# Side-chain swaps in a minibinder against a Leucobacter helix-turn-helix protein

The starting design was an 85-residue helical minibinder directed at a Leucobacter helix-turn-helix protein, of which the sequence below may be one domain.

Target: MLNAKERALLFGMAAQQETSSGEALRHLRVKAGLTLQQVAEGADTSTAYLSKVERGQLFPSDEYVGKVAGFAASHLQSRVAA

Starting binder: SRKEAIVRILEIALTILKALGDEGAKELREEGEAIIKKAGEKDGMKAAVKFFKKLLEQVKDDPDLKAFVNFLAKQLLRALDEDDD

Here is the predicted structure of the unmutated complex.
Amino acid sequence: MLNAKERALLFGMAAQQETSSGEALRHLRVKAGLTLQQVAEGADTSTAYLSKVERGQLFPSDEYVGKVAGFAASHLQSRVAA
Amino acid sequence: SRKEAIVRILEIALTILKALGDEGAKELREEGEAIIKKAGEKDGMKAAVKFFKKLLEQVKDDPDLKAFVNFLAKQLLRALDEDDD
């Protein structure tokens, strides 16, 4: 169980930016240099559904977010400046 | 479950750290791996909060990663608060 100081620290980190799950997934995908199609294929979801999620039109389960983020994060391995 | 949610969040954070390839982050990656083994335990939860603070410092200059890591911190808080009323 977290004490009040630890909760305040984590809340402060979370509150620095108000980012929805869809926006977060888009940030990670863009950083990885991946298209919607590449992520949809890799995470076993449709391009249409992922696009709606990233635009805030659908609110996916935590499990969906995890599989999409996991795929995108695994493709960050190169330091690509451009 | 809460443990599963915490493990999922930490595994994503570790994947980001491994992808960054920063030699200075080796100890942080090992710290995260140890925390996953303790996910759901009291000491593991406290360690996860400290780990995320360090993770944010690693990505603070990358707007996309910073935004995503801030989101992960929110998900961690949600998972850790499930048992608190």

Binder helix 4 made most of the contacts, placing Phe68 and Phe71 around target Ala24, and Ala73 and Leu77 on a nonpolar patch formed by target Leu10, Phe11, Met13 and Ala14. Helix 3 adjoined that patch, while helix 1 lay along the target's C-terminal region. All structures and binding effects described here were computed, and none was measured.

Each mutant was made from, and compared with, the template, meaning the leading design at that point. Residues belong to the binder unless marked as the target's.

## Helix 1 and the patch around target Met13

The swap p.Phe52Leu was computed to be unfavorable. Both side chains reached from helix 3 to target Met13, but the smaller leucine may have covered the methionine less fully. Phe52 was kept.

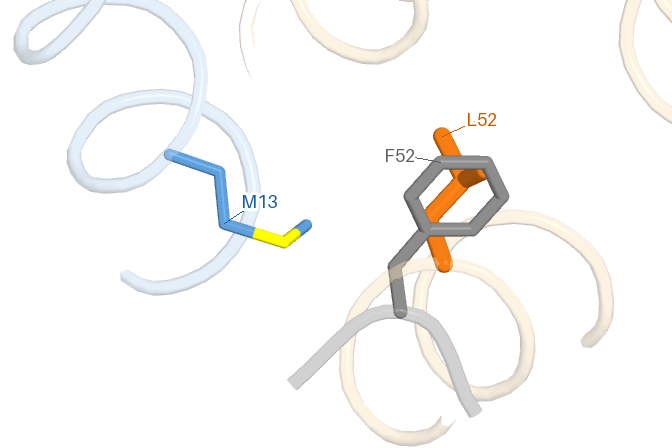
The p.Phe52Leu site beside target Met13, with the old side chain gray, the new one orange and target residues blue. The close-ups each come from a single predicted structure, whose polar contacts are dashed; the text follows the consensus of the predictions, so the two can differ.

The mutant p.Thr15Lys was predicted to boost binding and became the template. Lysine preserved threonine's contacts with target Ala73 and Ser74 and added a hydrogen bond to the backbone of target Gly70. Its length probably let it lie along the target helix while its amino group reached a carbonyl.

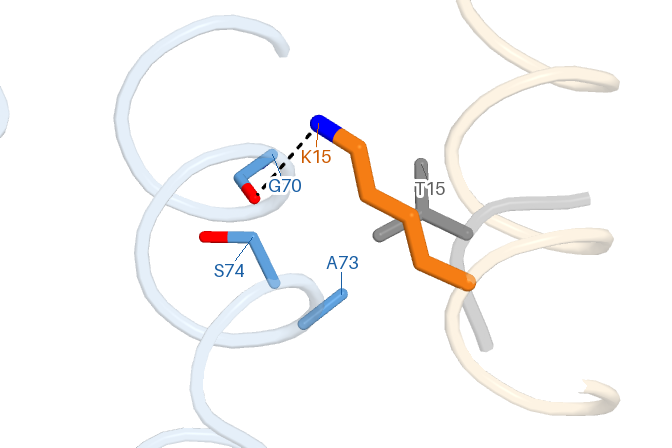
The p.Thr15Lys site with target Gly70, Ala73 and Ser74.

By the score, p.Ala73Ile was inferior and was set aside. The larger side chain still met target Met13 and Ala14 and now reached target Leu10 too, so the contacts did not explain the loss.

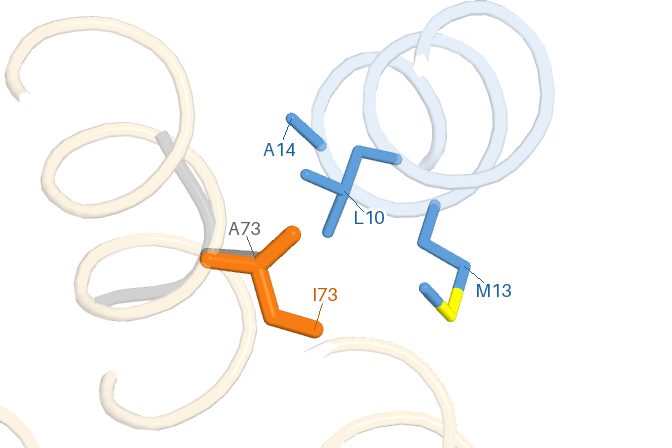
The p.Ala73Ile site with target Leu10, Met13 and Ala14.

## Helix 4 and its flanks

The combination p.Asp64His + p.Phe68Ala + p.Ala73Ile was computed to be about neutral, and the template stood. His64 retained the hydrogen bond to target His27 and added contact with target Val30. Ala68 kept target Leu28 but lost target Ala24 and Ala69, while Ile73 had the same partners as alanine. Gains and losses may have offset each other.

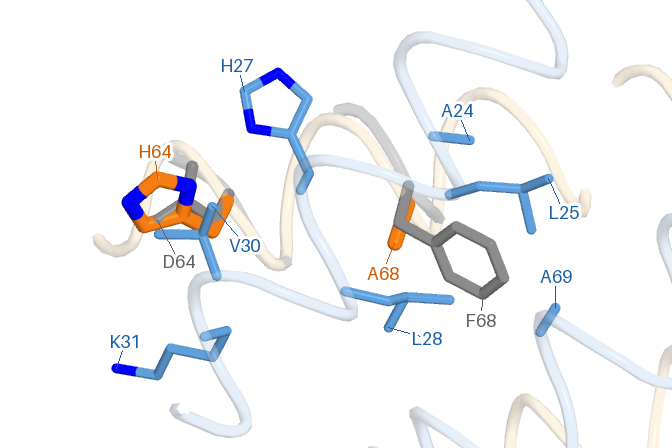
The p.Asp64His and p.Phe68Ala sites with target Ala24, His27, Leu28, Val30, Lys31 and Ala69.

Predicted binding hardly moved with p.Arg8Pro + p.Lys46Gln + p.Leu80Met, which was not adopted. Pro8 lost touch with target Gly66, Gln46 gave up a salt bridge to target Glu6, and Met80 took over leucine's contact with target Leu2. The two lost contacts thus seemed dispensable in this setting.

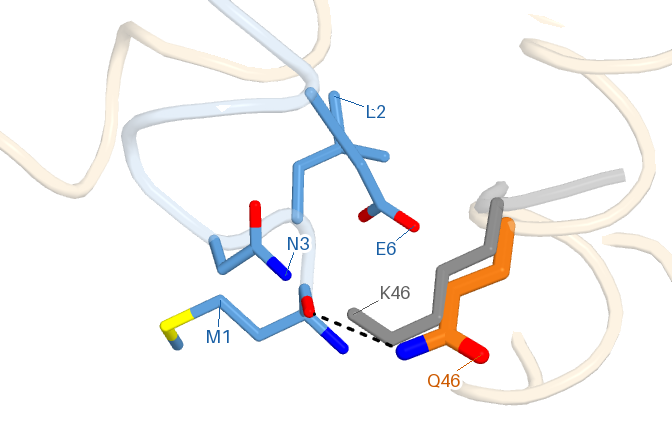
The p.Lys46Gln site with target Met1, Leu2, Asn3 and Glu6.

The mutant p.Arg8Thr + p.Ala67Pro + p.Phe71His was far inferior by the score. Phe71 had spanned target Thr19, Ser20, Ser21, Ala24 and Val65, whereas the smaller, more polar histidine held only target Ser21 and Ala24. Thr8 only grazed target Gly66, and Pro67 stayed against target His27. Loss of the phenyl ring was a plausible cause, though it was not isolated.

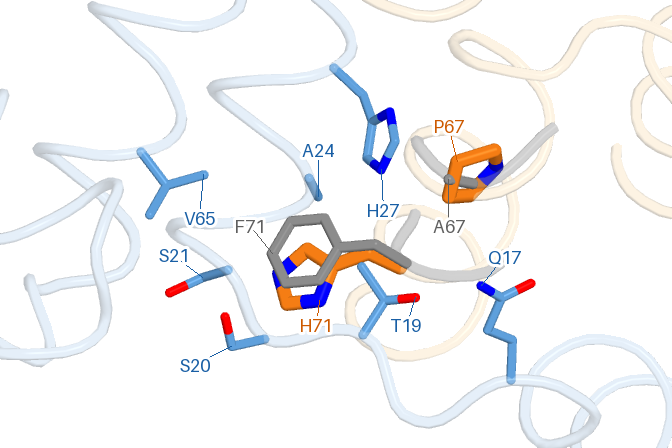
The p.Phe71His and p.Ala67Pro sites with target Thr19, Ser20, Ser21, Ala24, His27 and Val65.

On its own, p.Ala67Pro left predicted binding essentially unchanged and was not retained. Like alanine, proline rested against target His27. Proline is often tolerated near the start of a helix, and this result pointed to the other two swaps in the preceding loss.

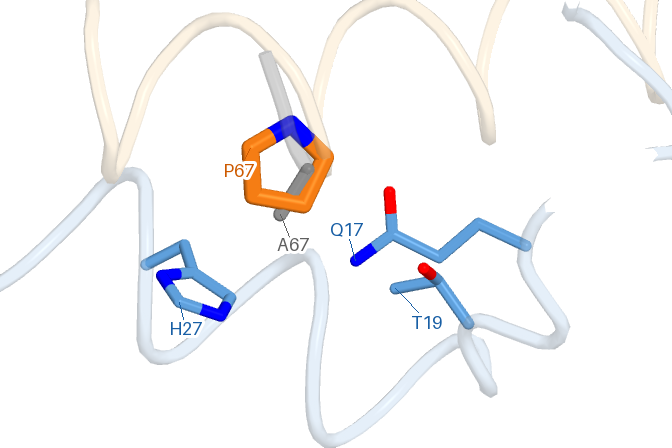
The p.Ala67Pro site with target Gln17, Thr19 and His27.

The swap p.Val59Trp was predicted to diminish binding sharply. Valine had only brushed target Arg79, and tryptophan found no stable partner on the target. Elsewhere, Leu65 lost target Leu76 and Phe71 lost target Ser20, suggesting that the bulky ring disturbed the binder's own packing.

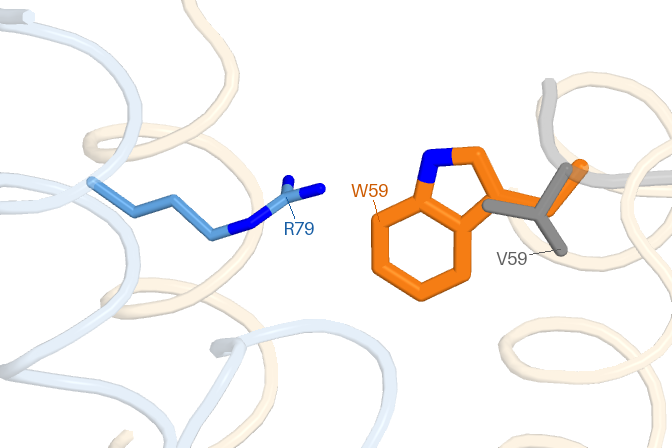
The p.Val59Trp site with target Arg79.

The set p.Lys15Met + p.Lys53Tyr + p.Asn70Glu was computed to be strongly unfavorable. Met15 could not make lysine's hydrogen bond to target Gly70, Tyr53 kept target Met13 but lost target Leu9, and Glu70 lacked asparagine's bond to the backbone of target Met13. Removing two donors to the target backbone may have been costly, but the effects were not separated.

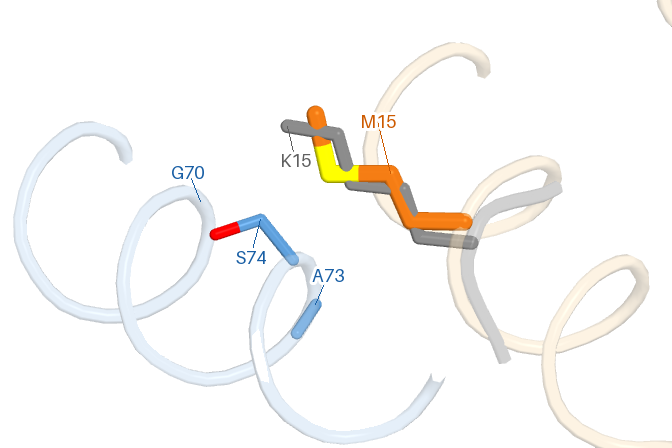
The p.Lys15Met site with target Gly70, Ala73 and Ser74.

A large drop in binding was also predicted for p.Asn70Leu. Leucine touched target Met13, Gln16 and Gln17 but could not hydrogen bond to the target Met13 backbone. Like glutamate, it lacked a side-chain donor, which this site appeared to need. Asn70 stayed.

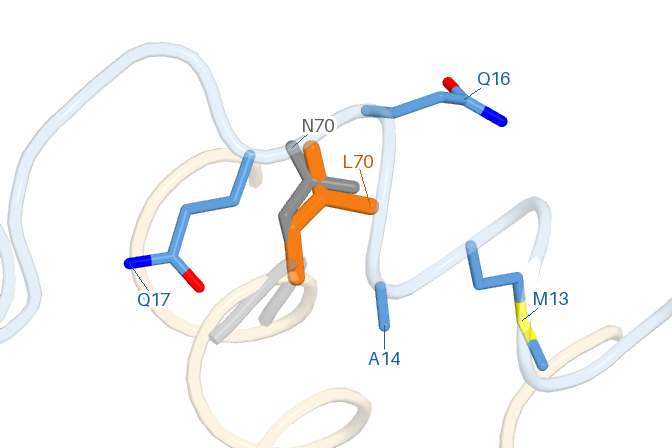
The p.Asn70Leu site with target Met13, Ala14, Gln16 and Gln17.

## Around target Gln16, His27 and Val65

The mutant p.Pro63Lys + p.Asp64His + p.Gln75Met was superior by the score and became the template. Lys63 came just within reach of target His27, and His64 reproduced aspartate's contacts with target His27 and Lys31. Where glutamine had only skimmed target Asp62, Met75 lay against it and target Val65, although Phe71 lost the latter. The added nonpolar contact may have helped, but no swap could be credited individually.

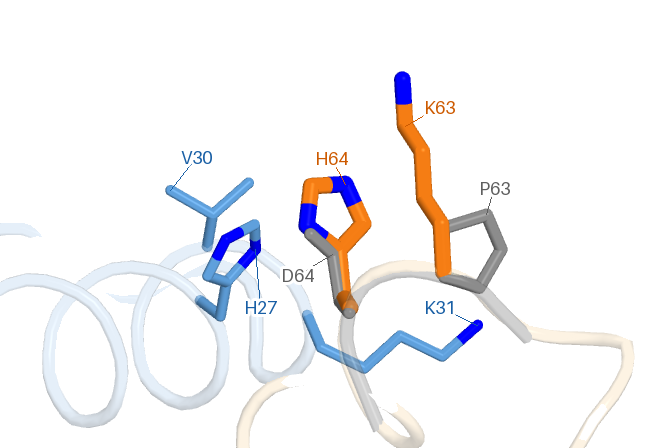
The p.Asp64His and p.Pro63Lys sites with target His27, Val30 and Lys31.

Together, p.Ala67Pro + p.Ala73Ile + p.Asp84Pro were predicted to boost binding, and all three entered the template. Pro67 added contact with target Gln17 and a backbone hydrogen bond to target Thr19. Ile73 extended to target Leu10, while position 84 remained off the interface. Pro67 alone had been neutral and Ile73 alone unfavorable, so the gain apparently depended on the combination, the newer template or an indirect effect of Pro84.

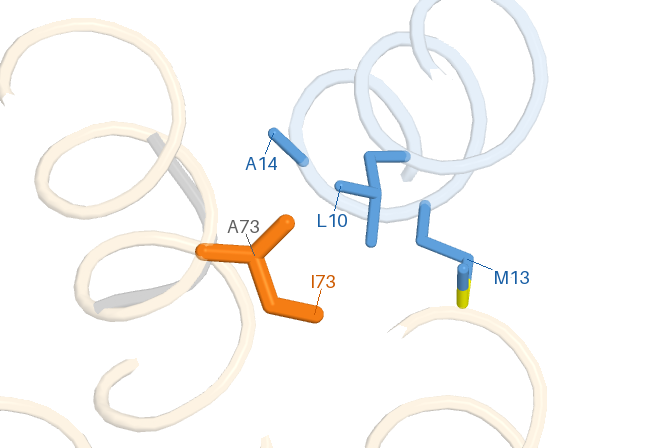
The p.Ala73Ile site with target Leu10, Met13 and Ala14.

The combination p.Glu4Lys + p.Leu56Tyr + p.Asp81Gln was computed to be unfavorable. Tyr56 traded leucine's contact with target Met13 for a hydrogen bond to target Gln16, and Gln81 lost the salt bridge to target Arg7. Position 4 touched the target in neither form. The new bond seemingly did not repay the losses.

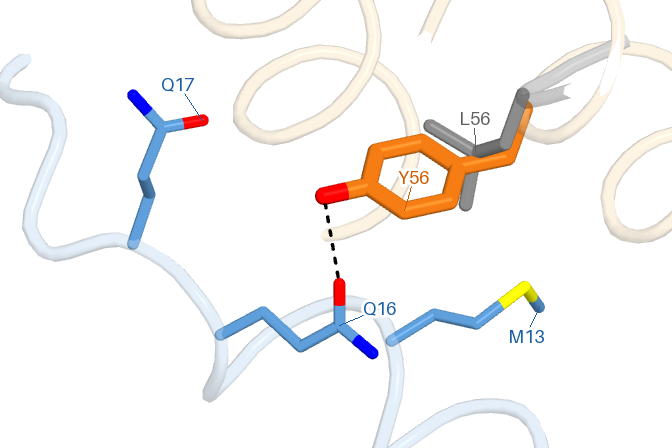
The p.Leu56Tyr site with target Met13, Gln16 and Gln17.

The reversion p.His64Asp was about level with the template by the score, and His64 was kept. Aspartate lost target Val30 but maintained the hydrogen bond to target His27 and the contact with target Lys31. Either polar residue appeared adequate, making histidine an unlikely source of the earlier gain.

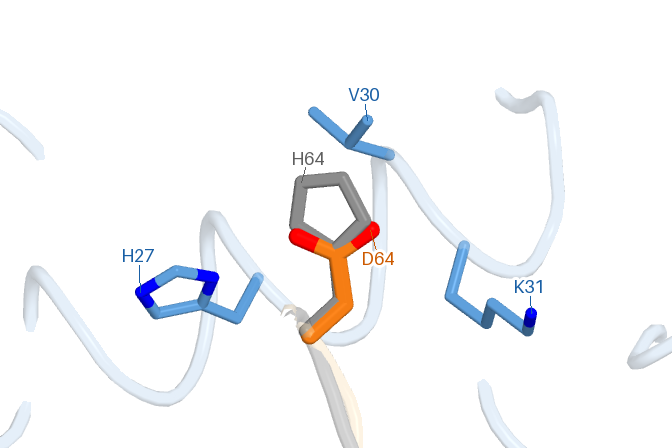
The p.His64Asp site with target His27, Val30 and Lys31.

For p.Asp62Tyr + p.His64Val + p.Lys66Ser, predicted binding fell steeply. In the template, Asp62 formed a salt bridge with target Lys31, and His64 and Lys66 hydrogen bonded to target His27 and Gln16, respectively. The mutant could not be placed reliably on the target, so its contacts were unknown. These polar links may have jointly positioned the start of helix 4.

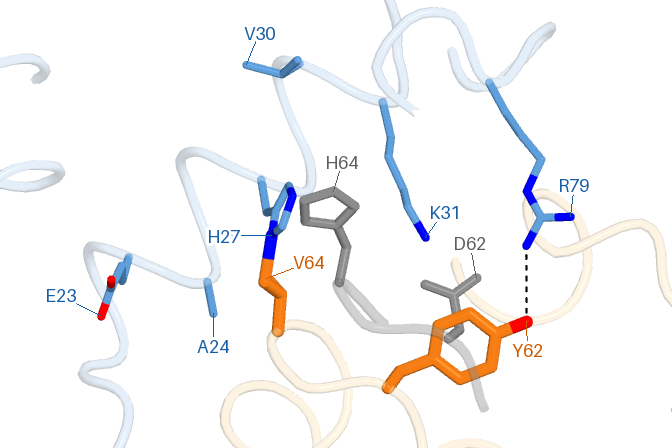
The p.His64Val and p.Asp62Tyr sites with target Glu23, Ala24, His27, Val30, Lys31 and Arg79.

The mutant p.Pro67Phe + p.Phe68Tyr + p.Ile73Leu was markedly inferior by the score, and the binder shifted on the target. Phe67 spread onto target Ser20, Ser21 and Ala24. Tyr68 lost target Ala24 and hydrogen bonded to the backbone of target Gly70, a partner that Lys15 lost. Leu73 left target Met13 and Ala14 and scarcely reached target Leu10. The added bulk may have pushed helix 4 out of place.

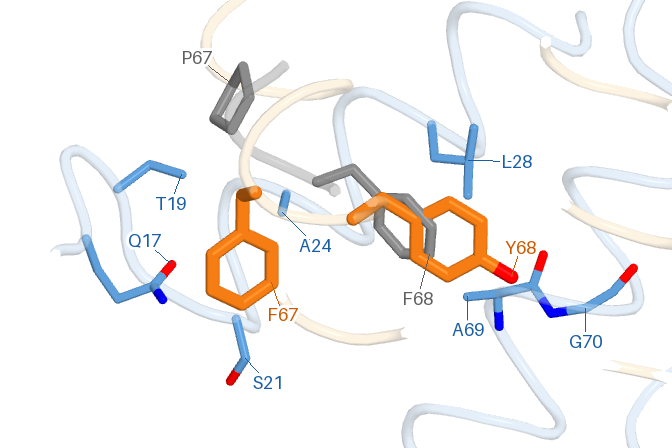
The p.Pro67Phe and p.Phe68Tyr sites with target Gln17, Thr19, Ser21, Ala24, Leu28, Ala69 and Gly70.

## The end of helix 4 and the rim

The set p.Lys66Arg + p.Arg78Tyr + p.Leu80Arg was computed to be highly unfavorable. Arg66 lost the hydrogen bond to target Gln16, and Tyr78 lost the salt bridge to target Asp62. Arg80 abandoned target Leu2 and brought its positive charge close to target Arg7. Repulsion probably compounded the lost polar links.

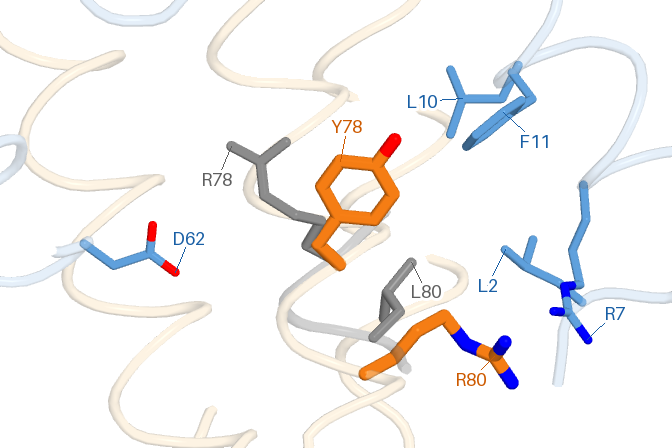
The p.Leu80Arg and p.Arg78Tyr sites with target Leu2, Arg7, Leu10, Phe11 and Asp62.

Trimming a side chain with p.Leu77Ala was predicted to diminish binding. Alanine still touched target Leu10 and Phe11 but presumably buried less of them, and Asn70 lost its bond to the target Met13 backbone. Leu77 remained.

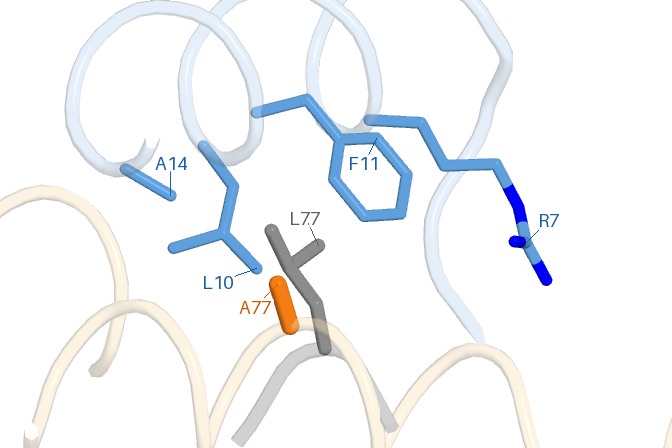
The p.Leu77Ala site with target Arg7, Leu10, Phe11 and Ala14.

By the score, p.Ala19Glu + p.Lys66Glu + p.Arg78Gln fell far below the template. Glu19 kept target Leu76 and added target Ser74, but its backbone no longer bonded to that of target Arg79. Glu66 and Gln78 lost their links to target Gln16 and Asp62, while Lys15 and Asn70 lost their bonds to the target backbone. The damage could not be assigned to one swap.

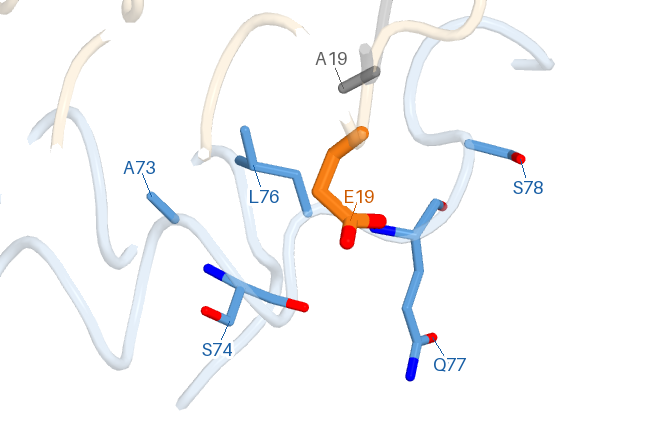
The p.Ala19Glu site with target Ala73, Ser74, Leu76, Gln77 and Ser78.

## The assembled interface

The best design overall carried p.Thr15Lys + p.Pro63Lys + p.Asp64His + p.Ala67Pro + p.Ala73Ile + p.Gln75Met + p.Asp84Pro. It was far superior to the start by the score, and its interface was predicted with confidence.

Final binder: SRKEAIVRILEIALKILKALGDEGAKELREEGEAIIKKAGEKDGMKAAVKFFKKLLEQVKDDKHLKPFVNFLIKMLLRALDEDPD

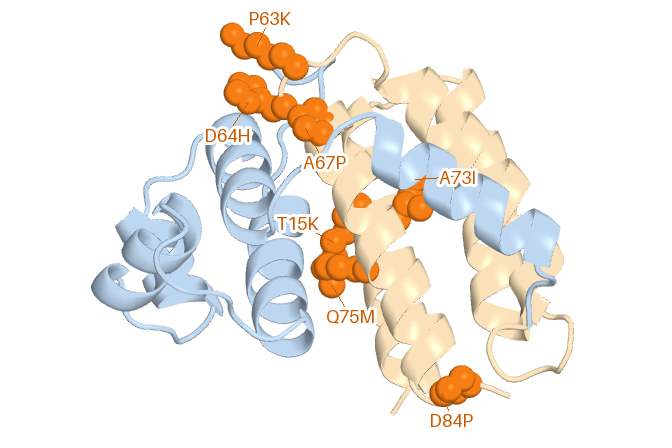
The final complex, with the target pale blue, the binder pale orange and side chains that differ from the start as orange spheres.

The predictions favored a nonpolar face on helix 4, edged by hydrogen-bond donors. Single swaps supported lysine at 15 for the target Gly70 backbone, asparagine at 70 for the target Met13 backbone, leucine at 77 over target Leu10 and Phe11, and phenylalanine at 52, although its contact with target Met13 was absent from the final model. Position 64 accepted either histidine or aspartate opposite target His27.

Combined swaps pointed less firmly to Phe71 near target Ala24, Met75 near target Val65, Leu56 on target Met13 and Lys66 near target Gln16. They also supported salt bridges from Asp62, Arg78 and Asp81 to target Lys31, Asp62 and Arg7, respectively. Pro67 and Ile73 were favored only as part of a combination. The models argued against tryptophan at 59, loss of the donor at 70, added bulk at 67 and 68 together, and positive charge beside target Arg7.